The target, a Bacteroidota phosphoesterase (possibly a single domain of it): MKRIGIISDTHGHLHSRVREFLQITEEIWHAGDIGSAALADDLEKFKPLRAVYGNIDDHNLRLRYKEFSVFQEEGFTILLQHIGGYPGRYTSEMKERIGLYHPGIVVCGHSHILKIQFDKQNNHLHINPGAAGIYGMHRFITAVRLVLDHSNISDVEVLEIPRTKNSIQGKKRDDLF

The starting minibinder, 63 residues long: MNVKAFEGLVFDEDMRIEVNENGVRVYKHVADDGKEYYFVLRVEGDERSVRLISKEEYERLKQ

This is the structural model for those sequences.
Amino acid sequence: MKRIGIISDTHGHLHSRVREFLQITEEIWHAGDIGSAALADDLEKFKPLRAVYGNIDDHNLRLRYKEFSVFQEEGFTILLQHIGGYPGRYTSEMKERIGLYHPGIVVCGHSHILKIQFDKQNNHLHINPGAAGIYGMHRFITAVRLVLDHSNISDVEVLEIPRTKNSIQGKKRDDLF
Amino acid sequence: MNVKAFEGLVFDEDMRIEVNENGVRVYKHVADDGKEYYFVLRVEGDERSVRLISKEEYERLKQ
Repeated sequence: MKRIGIISDTHGHLHSRVREFLQITEEIWHAGDIGSAALADDLEKFKPLRAVYGNIDDHNLRLRYKEFSVFQEEGFTILLQHIGGYPGRYTSEMKERIGLYHPGIVVCGHSHILKIQFDKQNNHLHINPGAAGIYGMHRFITAVRLVLDHSNISDVEVLEIPRTKNSIQGKKRDDLF
Repeated sequence: MNVKAFEGLVFDEDMRIEVNENGVRVYKHVADDGKEYYFVLRVEGDERSVRLISKEEYERLKQ
């Protein structure tokens, strides 16, 4: 049995409530757009980390992490990739990788929008954990926890925090461009 | 793998609205293969959870 935290699109800063939500996890999966080497270092010190890079990640992060990752845990094959789409609207590249690796769990980021949905055609659970950072245009700060146990998903847990006026003001608009 | 258990559950922006009530609810899903799956849905502040439970636990929690 293993409790996993799933996050994405931190853009250099992890929201403090998300960090609290991840405390009980044994491992974190990060679906890309980490945003800085400093945050990557902090996450690796905090928990065992599996991460891929996203479209905003710089050269140093792209040397440190891969574009996509396929791995096995608790009887699942996991495909972790930042840009791929979602059930019924996967990119051509993602369709090819799903066909090659036959994952039971597919994790994407990029959209900043929470989505957990079974894909009947490919027989897998699709997870986009949404955005766990404090920057961007997303309406909600989100993260996912789940429990994997001998080829079973037993718990799916979602943190969802609406962004407030005070929360937006706290991150300074100049950092958003 | 039990991923088919989740075929009737979608967590997205619309699901946020549909399950935003604080409290505990139980849910039964009959999958395309005829298997029955039982869940507890919990909403507590900024956290939501779905847990697979036994039929016995479902019947105990159902009013």

The site centred on two target strands. Binder strand 3 paired with target V156 to E160, while the binder's N-terminal loop ran along target I116 and F118. Nearby target charges, including R17, K115 and E160, formed salt bridges with the binder.

All structures and binding outcomes here were computed, and none was measured experimentally. Each mutant was built on and compared with the best design so far, called the reference.

## Mutant 1: N2D/R16M

N2D/R16M was predicted to weaken binding. Binder N2 had hydrogen bonded to the backbone of target S151 and I153, whereas D2 only grazed target N152. Binder M16, also in a loop, still touched target E160 but lost the salt bridge and the packing on target F140. Either substitution could have been responsible.

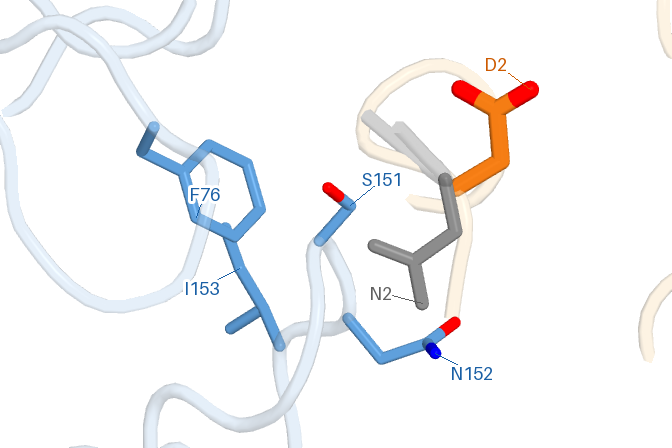
N2D, with the old side chain gray, the new one orange, and target F76, S151, N152 and I153 blue. In every panel, a dashed line is a polar contact in that particular model; the text counts only contacts that most of the models share.

## Mutant 2: V3L/S49V

With V3L/S49V the modelled interaction got stronger, and this became the reference. The longer binder L3 kept target F118 and traded target N123, H124 and L125 for F76 and G104. On strand 3, binder V49 kept target E157 and added F21. Both substitutions plausibly covered more nonpolar surface.

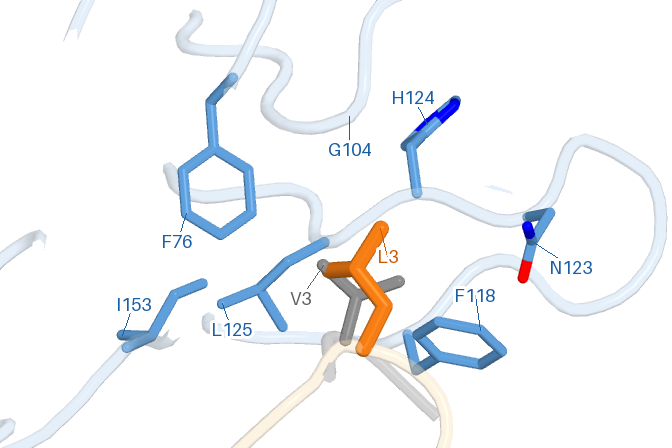
V3L among target F76, G104, F118 and L125.

## Mutant 3: N2S/E7Y

N2S/E7Y was predicted to weaken binding sharply. In the reference, binder N2 hydrogen bonded through its backbone to target N152, and binder E7 lay against target F118 and K120. The mutant could not be placed reliably, so no new contacts explain the drop.

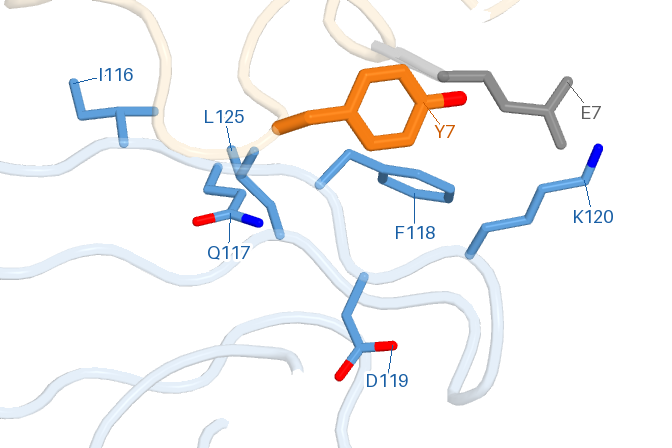
E7Y near target F118 and K120, with the mutant laid onto the reference pose.

## Mutant 4: R16L/V50L

The modelled interaction got much weaker with R16L/V50L, and the binding position was uncertain. Leucine could not replace binder R16's salt bridge to target E160, which is one possible cause. Binder V50 had paired its backbone with target V158, and the effect of extra bulk there remained unclear.

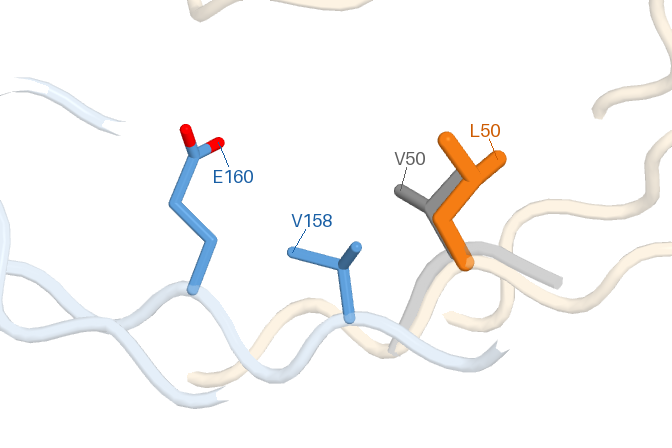
V50L beside target V158 and E160.

## Mutant 5: E7L/E18D

E7L/E18D greatly weakened predicted binding. Binder L7 left target F118 and K120 and only brushed I116. Binder D18 grazed target K172, where the glutamate had had no steady partner. The binder shifted and its first three residues lost contacts, suggesting that the whole N-terminal loop was disturbed.

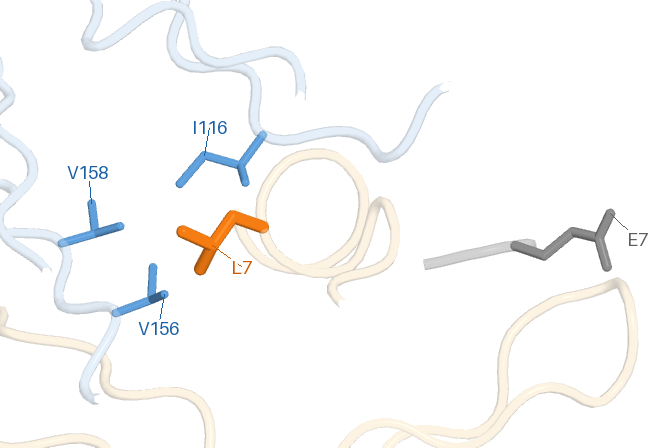
E7L with target I116, V156 and V158, the old binder laid onto the new pose.

## Mutant 6: L9F/V50T

L9F/V50T was predicted to strengthen binding greatly, and both substitutions were carried forward. Binder F9 kept the loop's backbone hydrogen bond to target F118 and added packing on I116, a good hydrophobic partner for a ring. Binder T50 kept the pairing with target V158, and binder L52 gained packing on target V156. Threonine, β-branched like valine, generally suits strands. The ring is a tempting explanation, but neither substitution was tested alone.

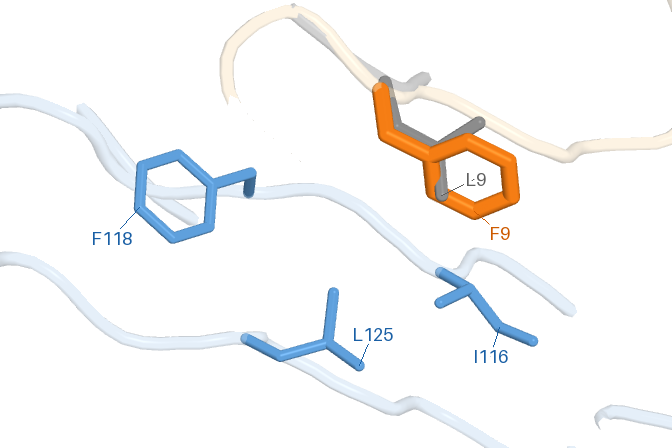
L9F with target I116, F118 and L125.

## Mutant 7: F11W/E47P

F11W/E47P made the modelled interaction much weaker. The bulkier binder W11 kept target V158 but packed on I116 in place of L114. Binder P47 lost the salt bridge to target R17, and proline tends to distort strands. Binder R16 also let go of target F140 and E160.

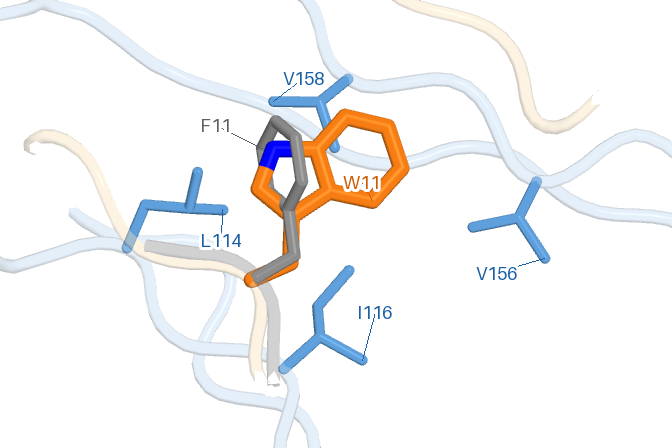
F11W among target L114, I116, V156 and V158.

## Mutant 8: F9E/R16G

Predicted binding was far weaker for F9E/R16G. Binder E9 formed a salt bridge with target K115 but gave up the ring's packing on target I116. Binder G16, having no side chain, lost target F140 and E160. The new charge pair apparently could not make up for these losses.

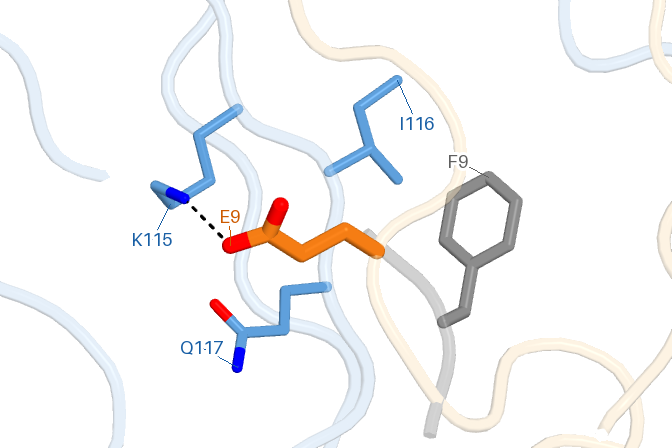
F9E near target K115, I116 and Q117, the old binder laid onto the new pose.

## Mutant 9: F11Y/D32K

F11Y/D32K was predicted to strengthen binding and became the reference. Binder Y11 retained phenylalanine's contacts with target L114, I116 and V158 and added a hydrogen bond to target E160, presumably through its hydroxyl. Binder loop position 32 had no steady contact before or after, though an indirect effect is possible. Binder R16 and I17 also engaged the target's C-terminal tail at K171, R173 and L176.

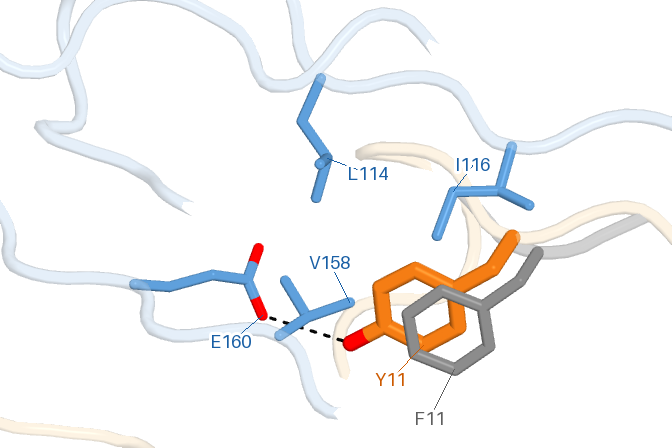
F11Y with target L114, I116, V158 and E160.

## Mutant 10: F9Y/Y27N

With F9Y/Y27N the modelled interaction got much weaker. Binder Y9 kept its backbone bond but no longer packed on target I116, perhaps because a hydroxyl suited that nonpolar spot poorly. On strand 1, the small binder N27 lost the ring's contacts with target R173 and L176, and other tail contacts went too.

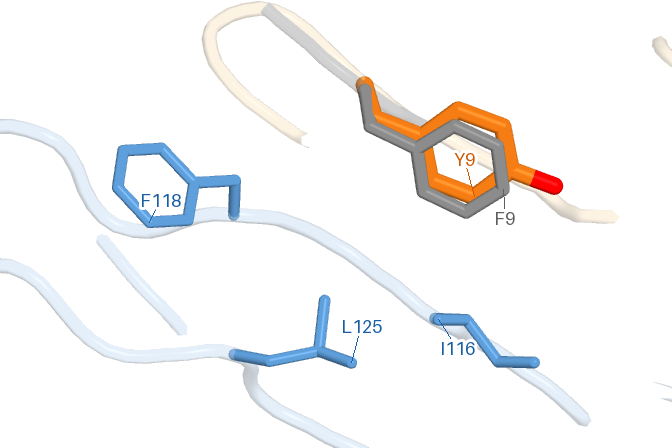
F9Y beside target I116, F118 and L125.

## Mutant 11: K28Y/R48S

K28Y/R48S was predicted to weaken binding severely. Binder Y28, on strand 1, lost the backbone hydrogen bond to target R173. Binder S48 stayed paired with target E160 but lacked arginine's packing on target E160 and I168. Both changes may have loosened the hold on the tail.

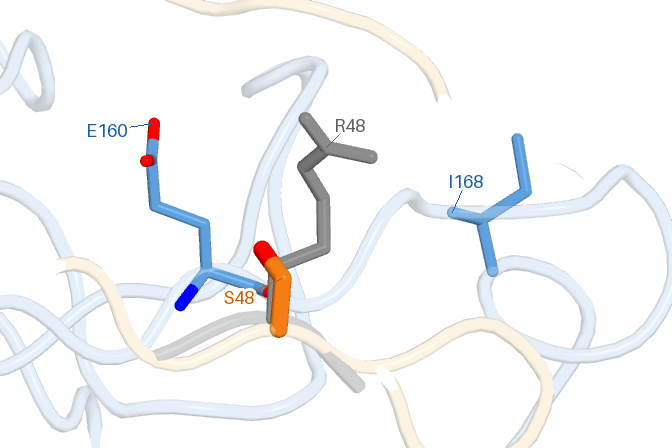
R48S with target E160 and I168.

## Mutant 12: M1N/R48L

A much weaker modelled interaction followed M1N/R48L. Binder N1 exchanged a backbone bond to target I153 for packing on F76 and S151. Binder L48, like serine, kept only the backbone bond to target E160, hinting that a hydrophobic side chain could not substitute for arginine's reach or charge.

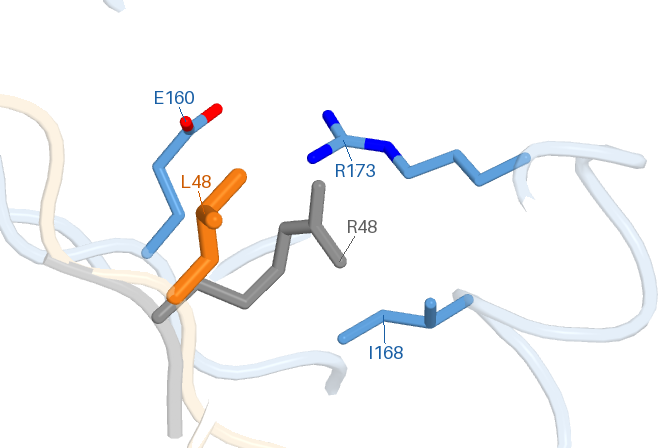
R48L near target E160, I168 and R173.

## Mutant 13: E13R/R48G

E13R/R48G weakened predicted binding by a wide margin. Binder loop residue 13 went from skimming target I113 and L114 to resting on F140, while binder G48 kept only its backbone bond. The pose shifted, and binder R16 lost target F140 and E160, possibly displaced by the new arginine.

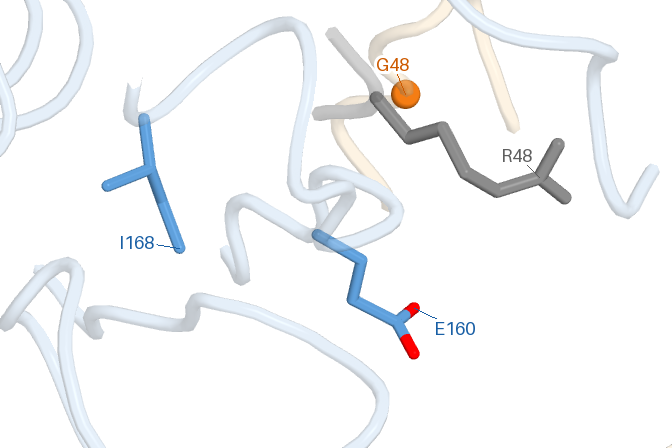
R48G beside target E160 and I168.

## Mutant 14: F9E/L52I

The modelled interaction got weaker with F9E/L52I. Binder E9 made only glancing contact with target I116 and Q117 and lost its backbone bond to target F118. On strand 3, binder I52 reproduced leucine's contacts with target V156, so losing the ring seems the likelier cause.

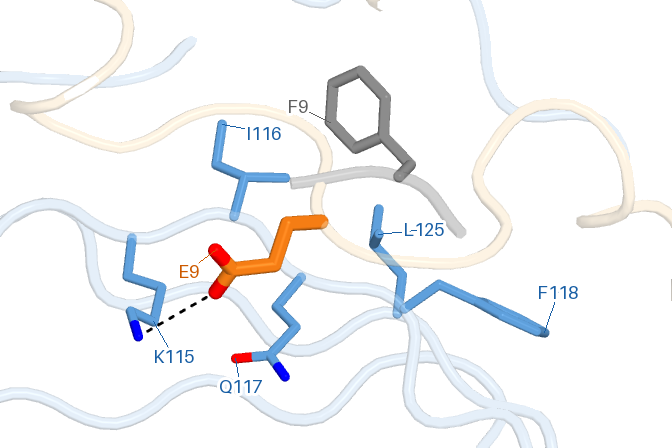
F9E among target K115, I116, Q117 and F118.

## Mutant 15: R51K/K62N

R51K/K62N was predicted to weaken binding. Binder K51, on strand 3, kept target E157 and gained a salt bridge to target D155. However, binder N62, in the helix, lost target F177, and binder R16 and I17 lost tail contacts, which may have outweighed the gain.

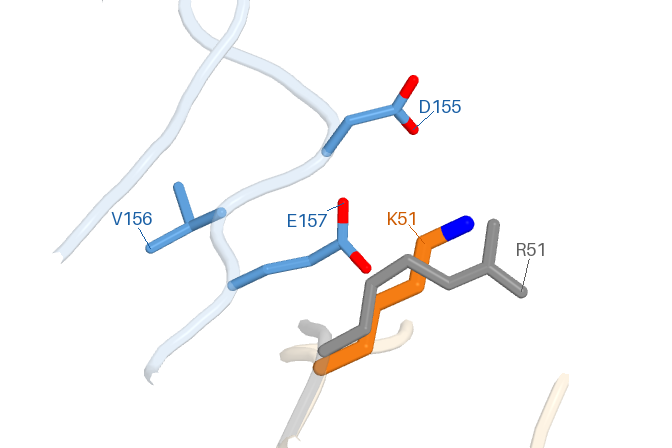
R51K with target D155, V156 and E157.

## Mutant 16: E7F/Y11W

E7F/Y11W gave a weaker modelled interaction. Binder F7 kept target F118 and added K120. Binder W11 gained packing on target I116 and V156 but lost target L114 and the hydrogen bond to target E160. Both tryptophan mutants lost that leucine contact, suggesting that the larger ring sat differently.

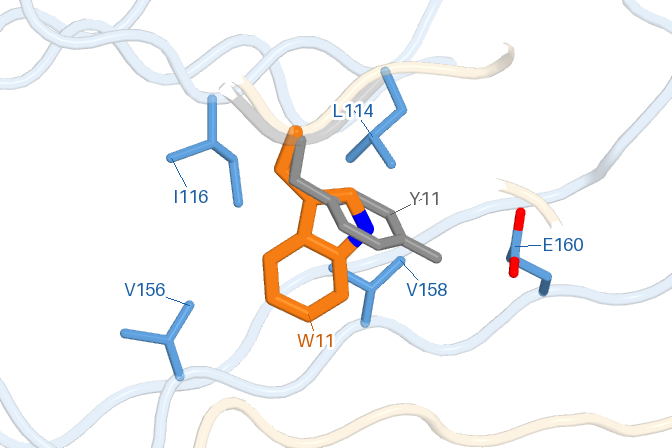
Y11W among target L114, I116, V156, V158 and E160.

## What the predictions favor

Mutant 9 was the best design overall. It carried V3L/L9F/F11Y/D32K/S49V/V50T and was predicted to bind much more strongly than the start, in a confidently modelled pose.

Its sequence: MNLKAFEGFVYDEDMRIEVNENGVRVYKHVAKDGKEYYFVLRVEGDERVTRLISKEEYERLKQ

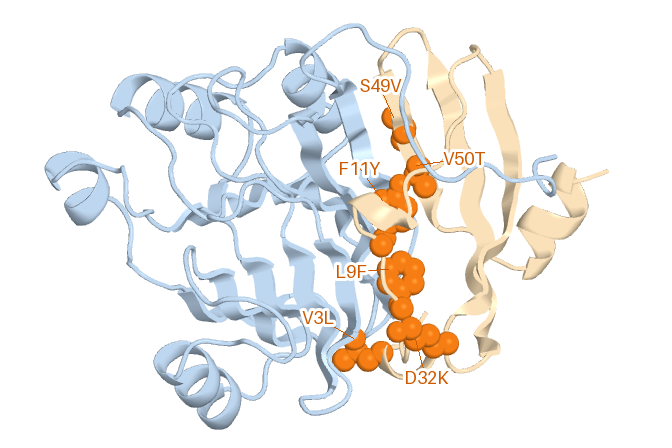
The final complex, with the target pale blue, the binder pale orange and the side chains that differ from the start as orange spheres.

Substitutions always came in pairs, so preferences at single positions are inferences. The predictions favor backbone pairing on both target strands: binder 9 and 11 with target F118 and I116, and binder 48, 50 and 52 with target E160, V158 and V156.

On that frame, they favor phenylalanine at binder 9 against target I116, and tyrosine at binder 11 to reach both target L114 and E160. Aliphatic side chains suit binder 3 and 49, facing target F76 and F21. Arginine suits binder 16 and 48, around target E160 and I168, and glutamate at binder 47 complements target R17.

The predictions argue against polar groups at binder 9, tryptophan at 11, shorter side chains at 16 or 48, and hydrophobic replacements for binder E7. They also favor keeping binder I17, Y27, K28 and K62, which held the target's tail.